Side-chain substitutions in a minibinder against Neuron navigator 3-like protein

The target is Neuron navigator 3-like protein from Clupeocephala, possibly a single domain of it: MNRGADLLSRGNPLYGEWKLNSEVVEQIWSMYGRATVDLFASHDNAQCLLFFSLKDRSAPLGIDALAHEWPRTLFYAFPPIALISPTLCRVREEGLKLILIAPRWPGKYWLAEIIHMLYEDPWSLPHRRDLLSQAEGEIFHPHPERLALWAWPEKKSEFTSFSPQGSVLRSLCLCRQEILFN

The starting design is a helical minibinder of 64 residues: NRPEERRERIGDRIAQDPALISRLSAVKVWKLLIAVLNRGEDEEEILREFSPEERAAVRELLSQ

In silico complex, binder last:
């Protein structure tokens, strides 16, 4: 059962099983690299050949991605809201990279976590009618712009008392301030 | 080669080669990734865990 649009309009953390538009995903891959594993997918919306599902045991890797050791490869996740923080916690623990699809909702505590773990400039997803689909393109989310979805390139933050690495880190700091206060 | 470049190369092959994954199953590819990328096991240690039929696919994945 997929009720993503209704659930999102009511603020329900059950974020539906929407498929992100393939052209948008290809652009994400061109910007941040092609992910090896999709952490929270289904057969209908997976963006990687290898994926876990939240509830479908026939997924290639099975269910419950967070219960497994993760290889140090590039991951993709478009998680339910409730799983954003646990997923980021795991990225910190394992020292790996993640392309996270998540809303930019000011005031949410996990947004600060997202911003803190950026390693490149994030990307506001384009406002297109076919951004999110279900049923192999038969159904489109009616108001995807209201979700304010971004792609967030995440990795373990470097805690060093000496200095950050290079000008890229400085640029990300400025971006983080703009995102938090806009 | 740097470890990050090898990691990216292996990930790219998995991302783009469904025939390779079908020869090894997804779970075995997952375990292979952990053995190689997290633990740094050498090819012979890795190959012991695979059948003769699977070893050709593993060698293809690990090749430079």
């Amino acid at each position: 059962m997929n009720r993503g649009a209704d659930l999102l309009s009511r603020g329900n953390p059950l974020y539906g099983e929407w498929k992100l538009n393939s052209e948008v995903v290809e652009q994400i891959w061109s910007m941040y690299g092609r992910a090896t594993v999709d952490l929270f997918a289904s057969h209908d919306n997976a963006q990687c050949l290898l994926f876990f599902s939240l509830k479908d045991r026939s997924a290639p890797l099975g269910i419950d991605a967070l219960a497994h050791e993760w290889p140090r490869t590039l991951f993709y996740a478009f998680p339910p809201i409730a799983l954003i923080s646990p997923t980021l916690c795991r990225v910190r623990e394992e020292g790996l990279k993640l392309i996270l699809i998540a809303p930019r909702w000011p005031g949410k505590y996990w947004l600060a976590e997202i911003i803190h773990m950026l390693y490149e400039d994030p990307w506001s997803l384009p406002h297109r009618r076919d951004l999110l689909s279900q049923a192999e393109g038969e159904i489109f989310h009616p108001h995807p712009e209201r979700l304010a979805l971004w792609a967030w390139p995440e990795k373990k933050s470097e805690f060093t008392s000496f200095s950050p690495q290079g000008s890229v880190l400085r640029s990300l700091c400025l971006c983080r301030q703009e995102i938090l206060f806009n | 080669n740097r470890p990050e470049e090898r990691r990216e190369r292996i990930g790219d092959r998995i991302a783009q080669d469904p025939a390779l994954i079908s020869r090894l199953s997804a779970v075995k590819v997952w375990k292979l990734l952990i053995a190689v990328l997290n633990r740094g096991e050498d090819e012979e240690e890795i190959l012991r865990e695979f059948s003769p039929e699977e070893r050709a696919a593993v060698r293809e994945l690990l090749s430079q």

The site consists mostly of target loops. Val37, Leu49, Leu50, Phe52, Pro60, Leu61, Trp70 and Pro71 offer nonpolar surface, as does Phe75 on a strand, while Arg34, Thr36, Glu69 and Arg72 supply polar groups. All structures and binding effects described here are computed, not measured. Each candidate carries substitutions in the binder and is compared with the parent, the best design up to that point.

The first candidate combines R7Y and L37D. Binder Arg7 packs against target Arg72 and hydrogen-bonds to its backbone, while binder Leu37 grazes Arg72 and Thr73. The predicted affinity is compromised. Asp37 forms a salt bridge with Arg72, but Tyr7 keeps only the packing, and binder Asn38 loses its hydrogen bonds to target Glu69 and Trp70. These losses may outweigh the new charge pair.

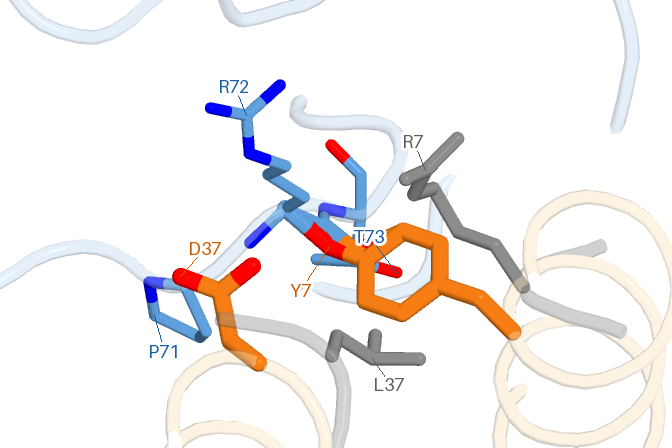
R7Y and L37D beside Pro71, Arg72 and Thr73, with old side chains gray, new ones orange and target residues blue. Dashes in these pictures mark polar contacts in a single prediction; the description keeps to bonds found in a majority of the models.

Q16H alters a glutamine that brushes target Arg34, and K31R a lysine with no stable contact. Introducing them leaves predicted affinity essentially unchanged. His16 packs against Arg34 and hydrogen-bonds to the target's Ala35 backbone, but binder Ile14 loses its packing, perhaps offsetting the gain.

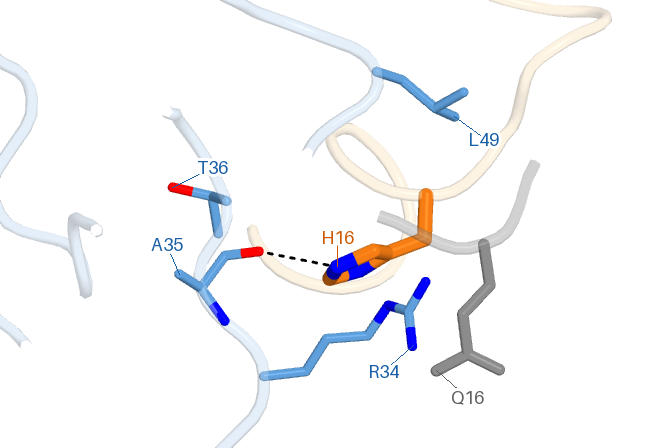
Q16H with target Arg34, Ala35, Thr36 and Leu49.

E4R replaces a glutamate paired with target Lys97, and V27I a valine just reaching target Pro60 and Leu61. This candidate is a weaker predicted hit than the parent. Ile27 packs against Leu61, but Arg4 finds no partner. The lost salt bridge is a plausible cause.

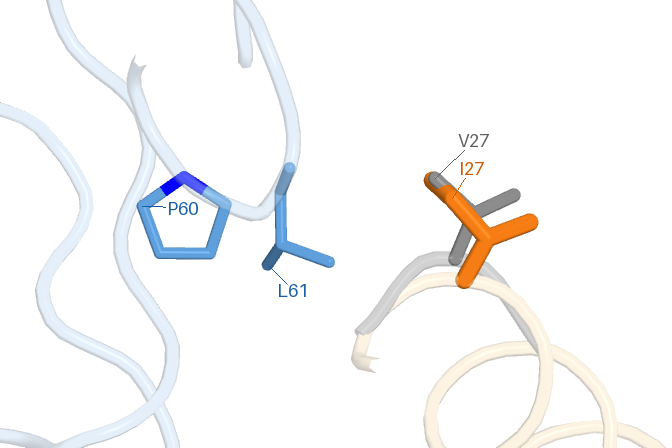
V27I with target Pro60 and Leu61.

Consider Q16H with W30F. Gln16 lies at the edge of target Arg34, while Trp30 sits among target Val37, Phe52, Leu61, Trp70, Pro71 and Phe75. Predicted affinity is raised, and this candidate becomes the parent. His16 packs against Arg34, and Phe30 retains all the tryptophan's partners except Phe75. The smaller ring may fit this hydrophobic pocket more comfortably. The earlier neutral result with Q16H points toward W30F, although neither is tested alone.

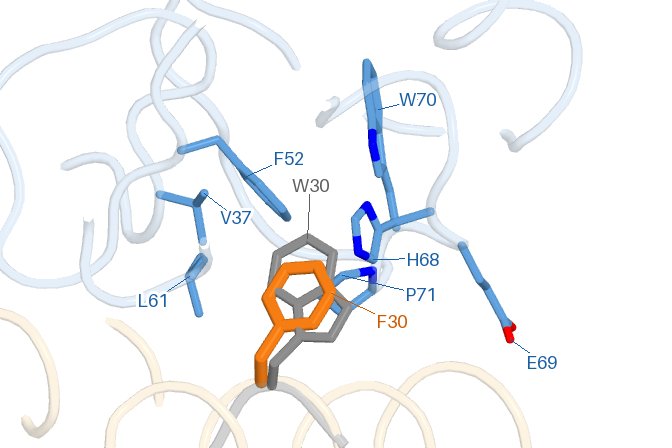
W30F among target Val37, Phe52, Leu61, Trp70 and Pro71.

E4M replaces the partner of target Lys97, and F30Q the ring in the pocket. The predicted verdict is reduced binding. Met4 makes no lasting contact. Gln30 hydrogen-bonds to the target's Glu69 backbone but packs only against Leu61, and a polar amide is probably a poor substitute for a ring in such nonpolar surroundings.

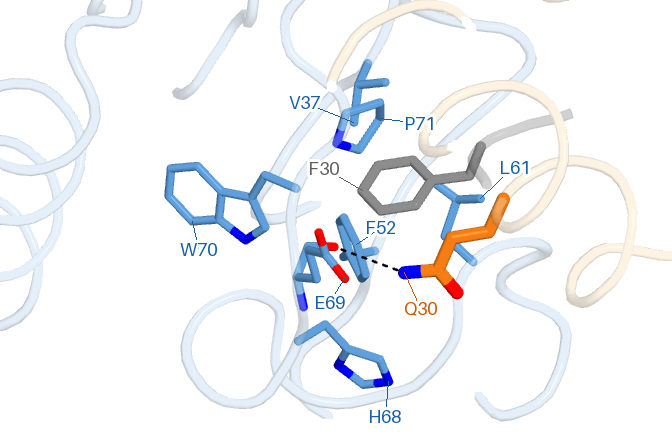
F30Q with target Val37, Phe52, Leu61, Glu69 and Trp70.

R7H changes the arginine bonded to the target's Arg72 backbone, and I14R an isoleucine resting on target Thr36 and Leu50. Predicted affinity is severely compromised. Neither new residue holds a contact, and binder Ala15 and His16 release target Arg34. A long, charged side chain in a nonpolar position may dislodge the first helix, though the lost hydrogen bond could also matter.

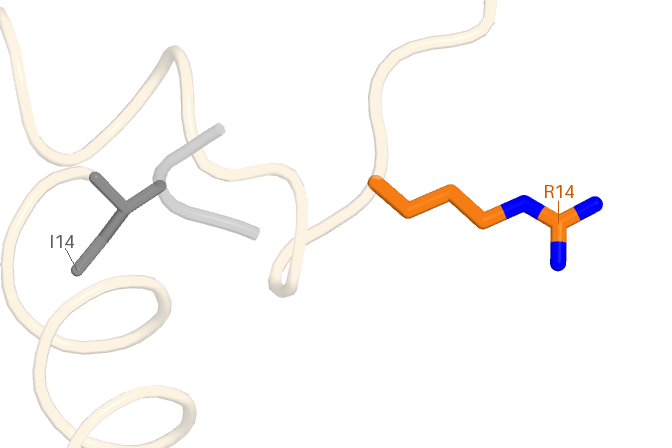
I14R, with the old binder laid onto the new pose and no target residue near enough to draw.

E4L again removes the glutamate facing target Lys97, while L37E replaces the leucine skirting target Arg72 and Thr73. Introducing them sharply decreases predicted affinity. Leu4 has no partner, whereas Glu37 gains a salt bridge and a backbone hydrogen bond with Arg72. As with Asp37, however, binder Asn38 loses its bonds to target Glu69 and Trp70, suggesting that an acid here disturbs its neighbor.

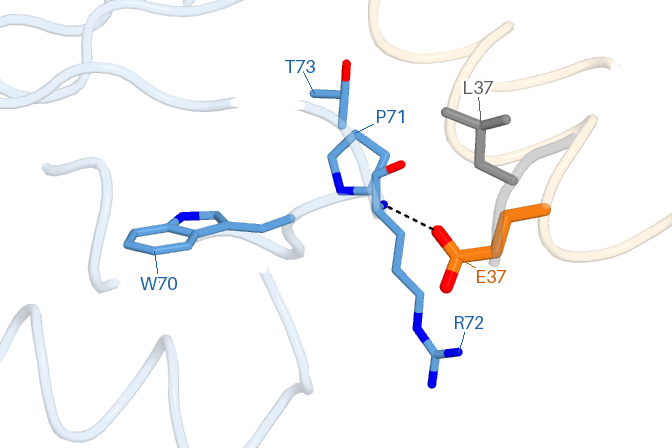
L37E with target Trp70, Pro71, Arg72 and Thr73.

L37Q alters the same lightly engaged leucine, and R39K an arginine salt-bridged to target Glu69. The result is a weaker predicted hit. Gln37 packs against target Arg72, but Lys39 fails to hold Glu69, and binder Phe30 loses target Trp70. Positive charge alone seems insufficient, possibly because arginine's reach and broad guanidinium group are needed.

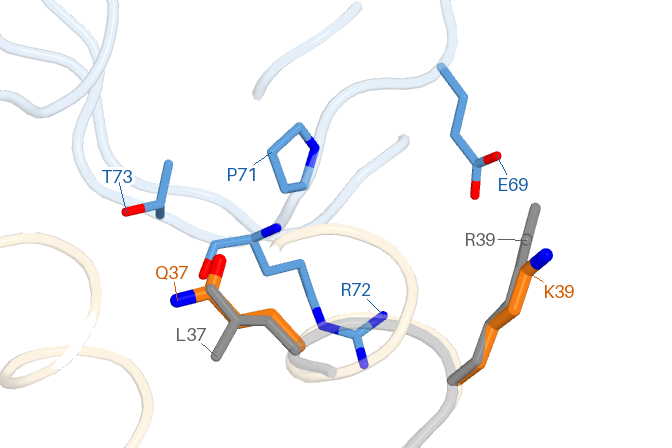
L37Q and R39K with target Glu69, Pro71, Arg72 and Thr73.

Consider L33M and V36L. Binder Leu33 touches target Pro71, while binder Val36 has no steady partner. Predicted affinity rises, making this the new parent. Met33 spans target Thr36, Pro71 and Thr73. Binder Ala15 and His16 settle against Thr36, and His16 bonds to the Ala35 backbone, although binder Ile14 loses its packing. Methionine's flexible reach is an attractive explanation, but Leu36, still without target contact, could contribute indirectly.

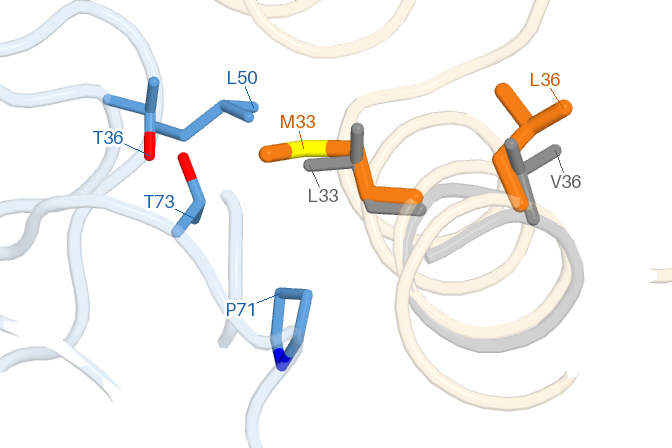
L33M and V36L with target Thr36, Leu50, Pro71 and Thr73.

P3A and A56E change residues in the first and fifth helices that make no steady target contact. The predicted verdict is unchanged binding. Neither replacement engages the target.

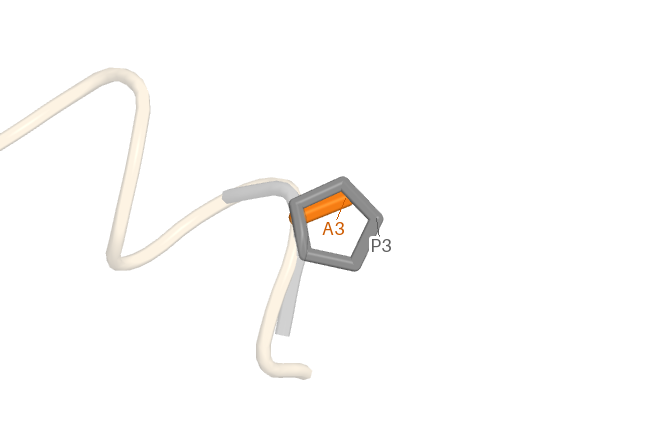
P3A, with no target residue close enough to draw.

A19E and R55Q likewise affect positions without target partners. Predicted affinity is unaltered. No contacts appear, and the added negative charge seems tolerated here.

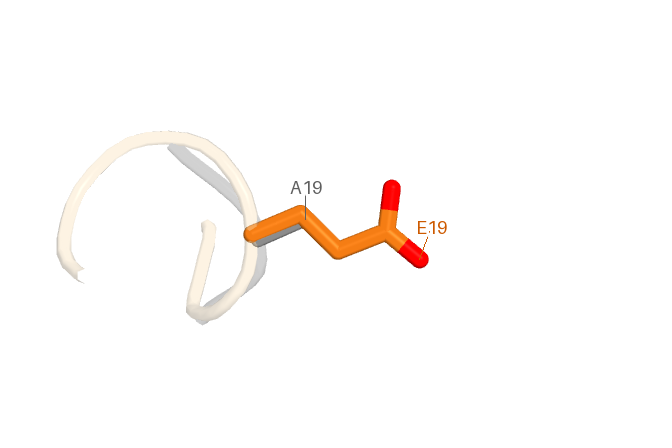
A19E, with no target residue in drawing range.

E49D and F50Y replace unengaged binder residues in the fourth helix and the following loop. Introducing them leaves predicted affinity much as it was. Both are conservative and remain off the interface.

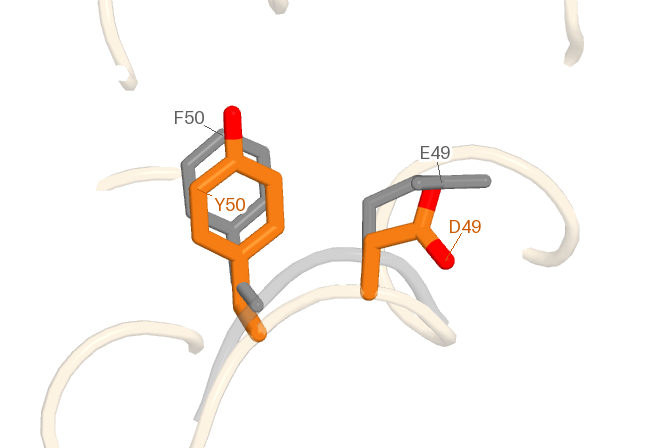
E49D and F50Y, with no target residue near enough to show.

L20I and R23Q fall in the second helix, at residues lacking stable target contacts. This candidate is a comparable predicted hit to the parent. The new side chains also stay clear, presumably leaving the interface intact.

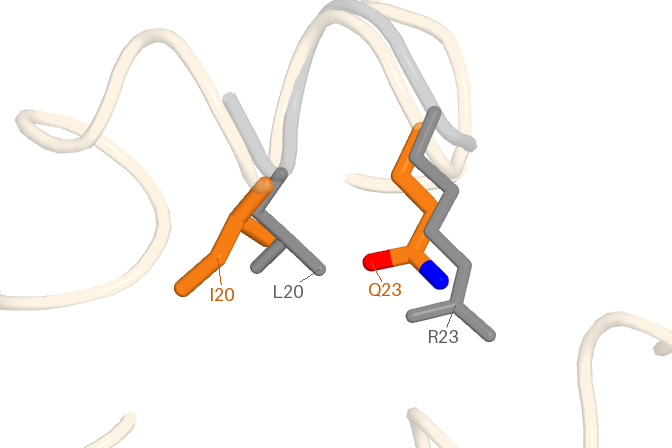
L20I and R23Q, with no target residue close enough to appear.

Consider E5A and S22R, where neither original residue holds the target. Predicted affinity is neither raised nor lowered. Even the long Arg22 finds no partner, so a shift toward positive charge appears to offer little at these positions.

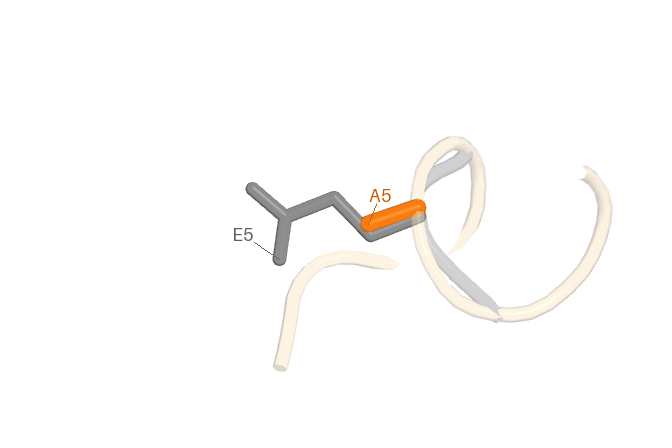
E5A, with no target residue within drawing distance.

D12E lengthens an aspartate that grazes target Arg34 and Thr36, while F30I replaces the pocket phenylalanine. The predicted verdict is greatly reduced binding. Glu12 remains marginal, but Ile30 keeps only target Leu61 and Pro71, and binder Asn38 loses its bond to target Glu69. Hydrophobicity alone is probably not enough, since the short, branched chain misses Val37, Phe52 and Trp70, which both aromatic residues reach.

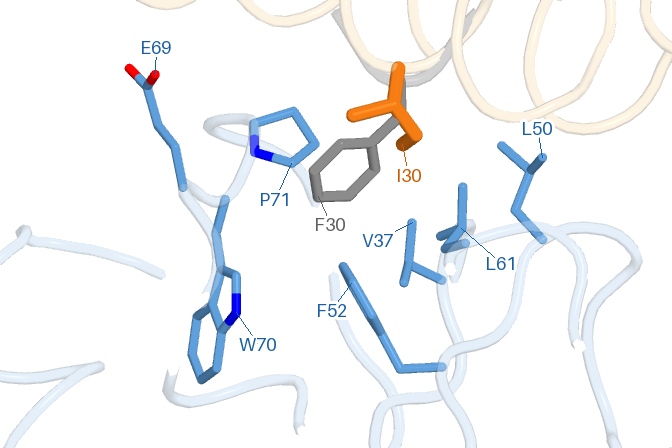
F30I with target Val37, Phe52, Leu61, Trp70 and Pro71.

D17N alters a loop aspartate barely in contact with target Leu49, and R39L the arginine paired with target Glu69. Predicted affinity is heavily compromised. Neither replacement holds the target, and binder Met33 loses target Thr36. Together with the Lys39 result, this suggests that the salt bridge matters, though D17N may share the responsibility.

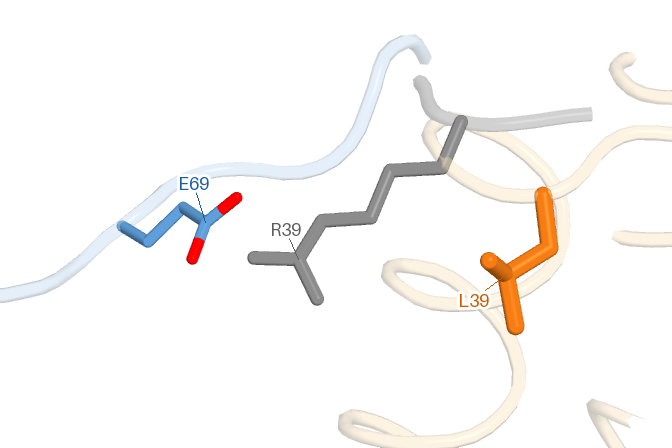
R39L with target Glu69.

L20I and F50Y now appear together, both at binder positions without steady contacts. Introducing them leaves predicted affinity about the same. Neither reaches the target, in agreement with their earlier pairings.

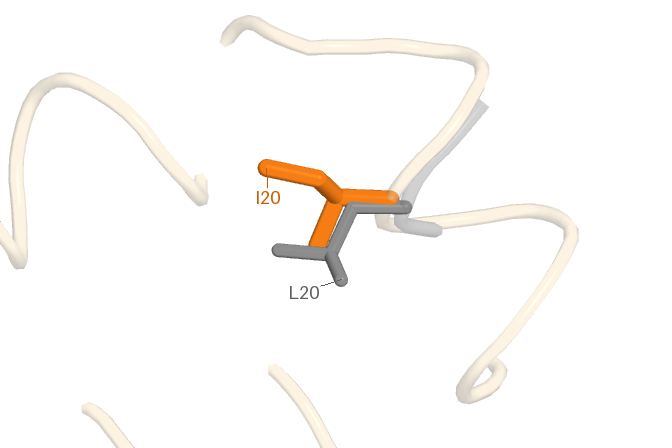
L20I, with no target residue near enough to include.

D17N, at the aspartate beside target Leu49, is combined with A26W, at an alanine packed against target Pro60. This is a far weaker predicted hit. No reliable bound arrangement emerges, so the new contacts are unknown. Tryptophan may be too bulky for the space alanine occupies, but D17N occurs in another poor candidate and cannot be excluded.

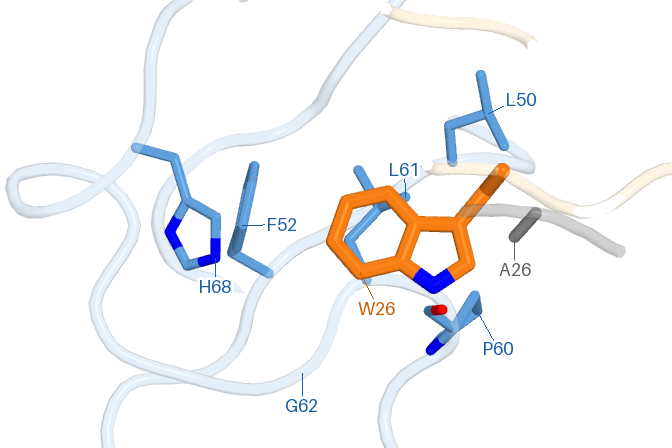
A26W laid onto the earlier design's pose, with target Leu50, Phe52, Pro60 and Leu61.

The best design overall carries Q16H, W30F, L33M and V36L. It has a confidently modelled interface and is predicted to bind far better than the start.

Its sequence is: NRPEERRERIGDRIAHDPALISRLSAVKVFKLMIALLNRGEDEEEILREFSPEERAAVRELLSQ

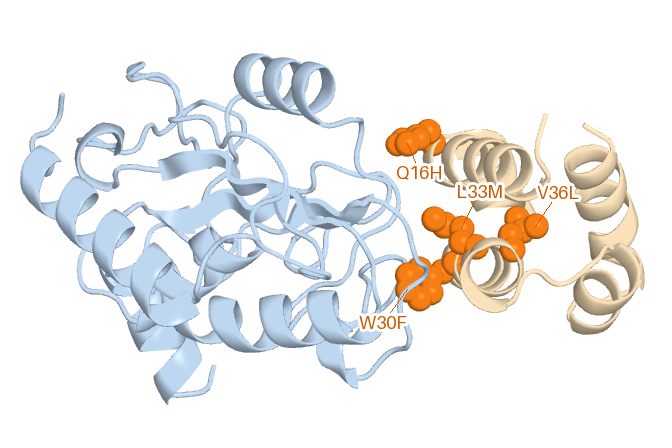
The whole final complex, with the target pale blue, the binder pale orange and side chains that differ from the start as orange spheres.

The predictions favor an aromatic residue at binder position 30, with phenylalanine filling the pocket of target Val37, Phe52, Leu61, Trp70 and Pro71. Around it, they favor a flexible nonpolar Met33 reaching target Thr36, Pro71 and Thr73, and a small Ala26 against target Pro60. Binder Ile34 adds packing on target Glu69 and Pro71, Pro18 and Ile21 cover the target's Leu49 and Leu50 patch, and Ala15 and His16 meet its Arg34 to Thr36 loop. The favored polar anchors are binder Asn38, bonded to target Glu69 and the Trp70 and Arg72 backbone, and binder Arg39, paired with Glu69.

The predictions disfavor glutamine or isoleucine at binder position 30, polar replacements for Leu37, arginine at 14, tryptophan at 26, and the loss of Glu4, Arg7, Asp17 or Arg39. Because every substitution comes paired with another, each individual assignment remains an inference. Changes confined to positions away from the interface make little predicted difference.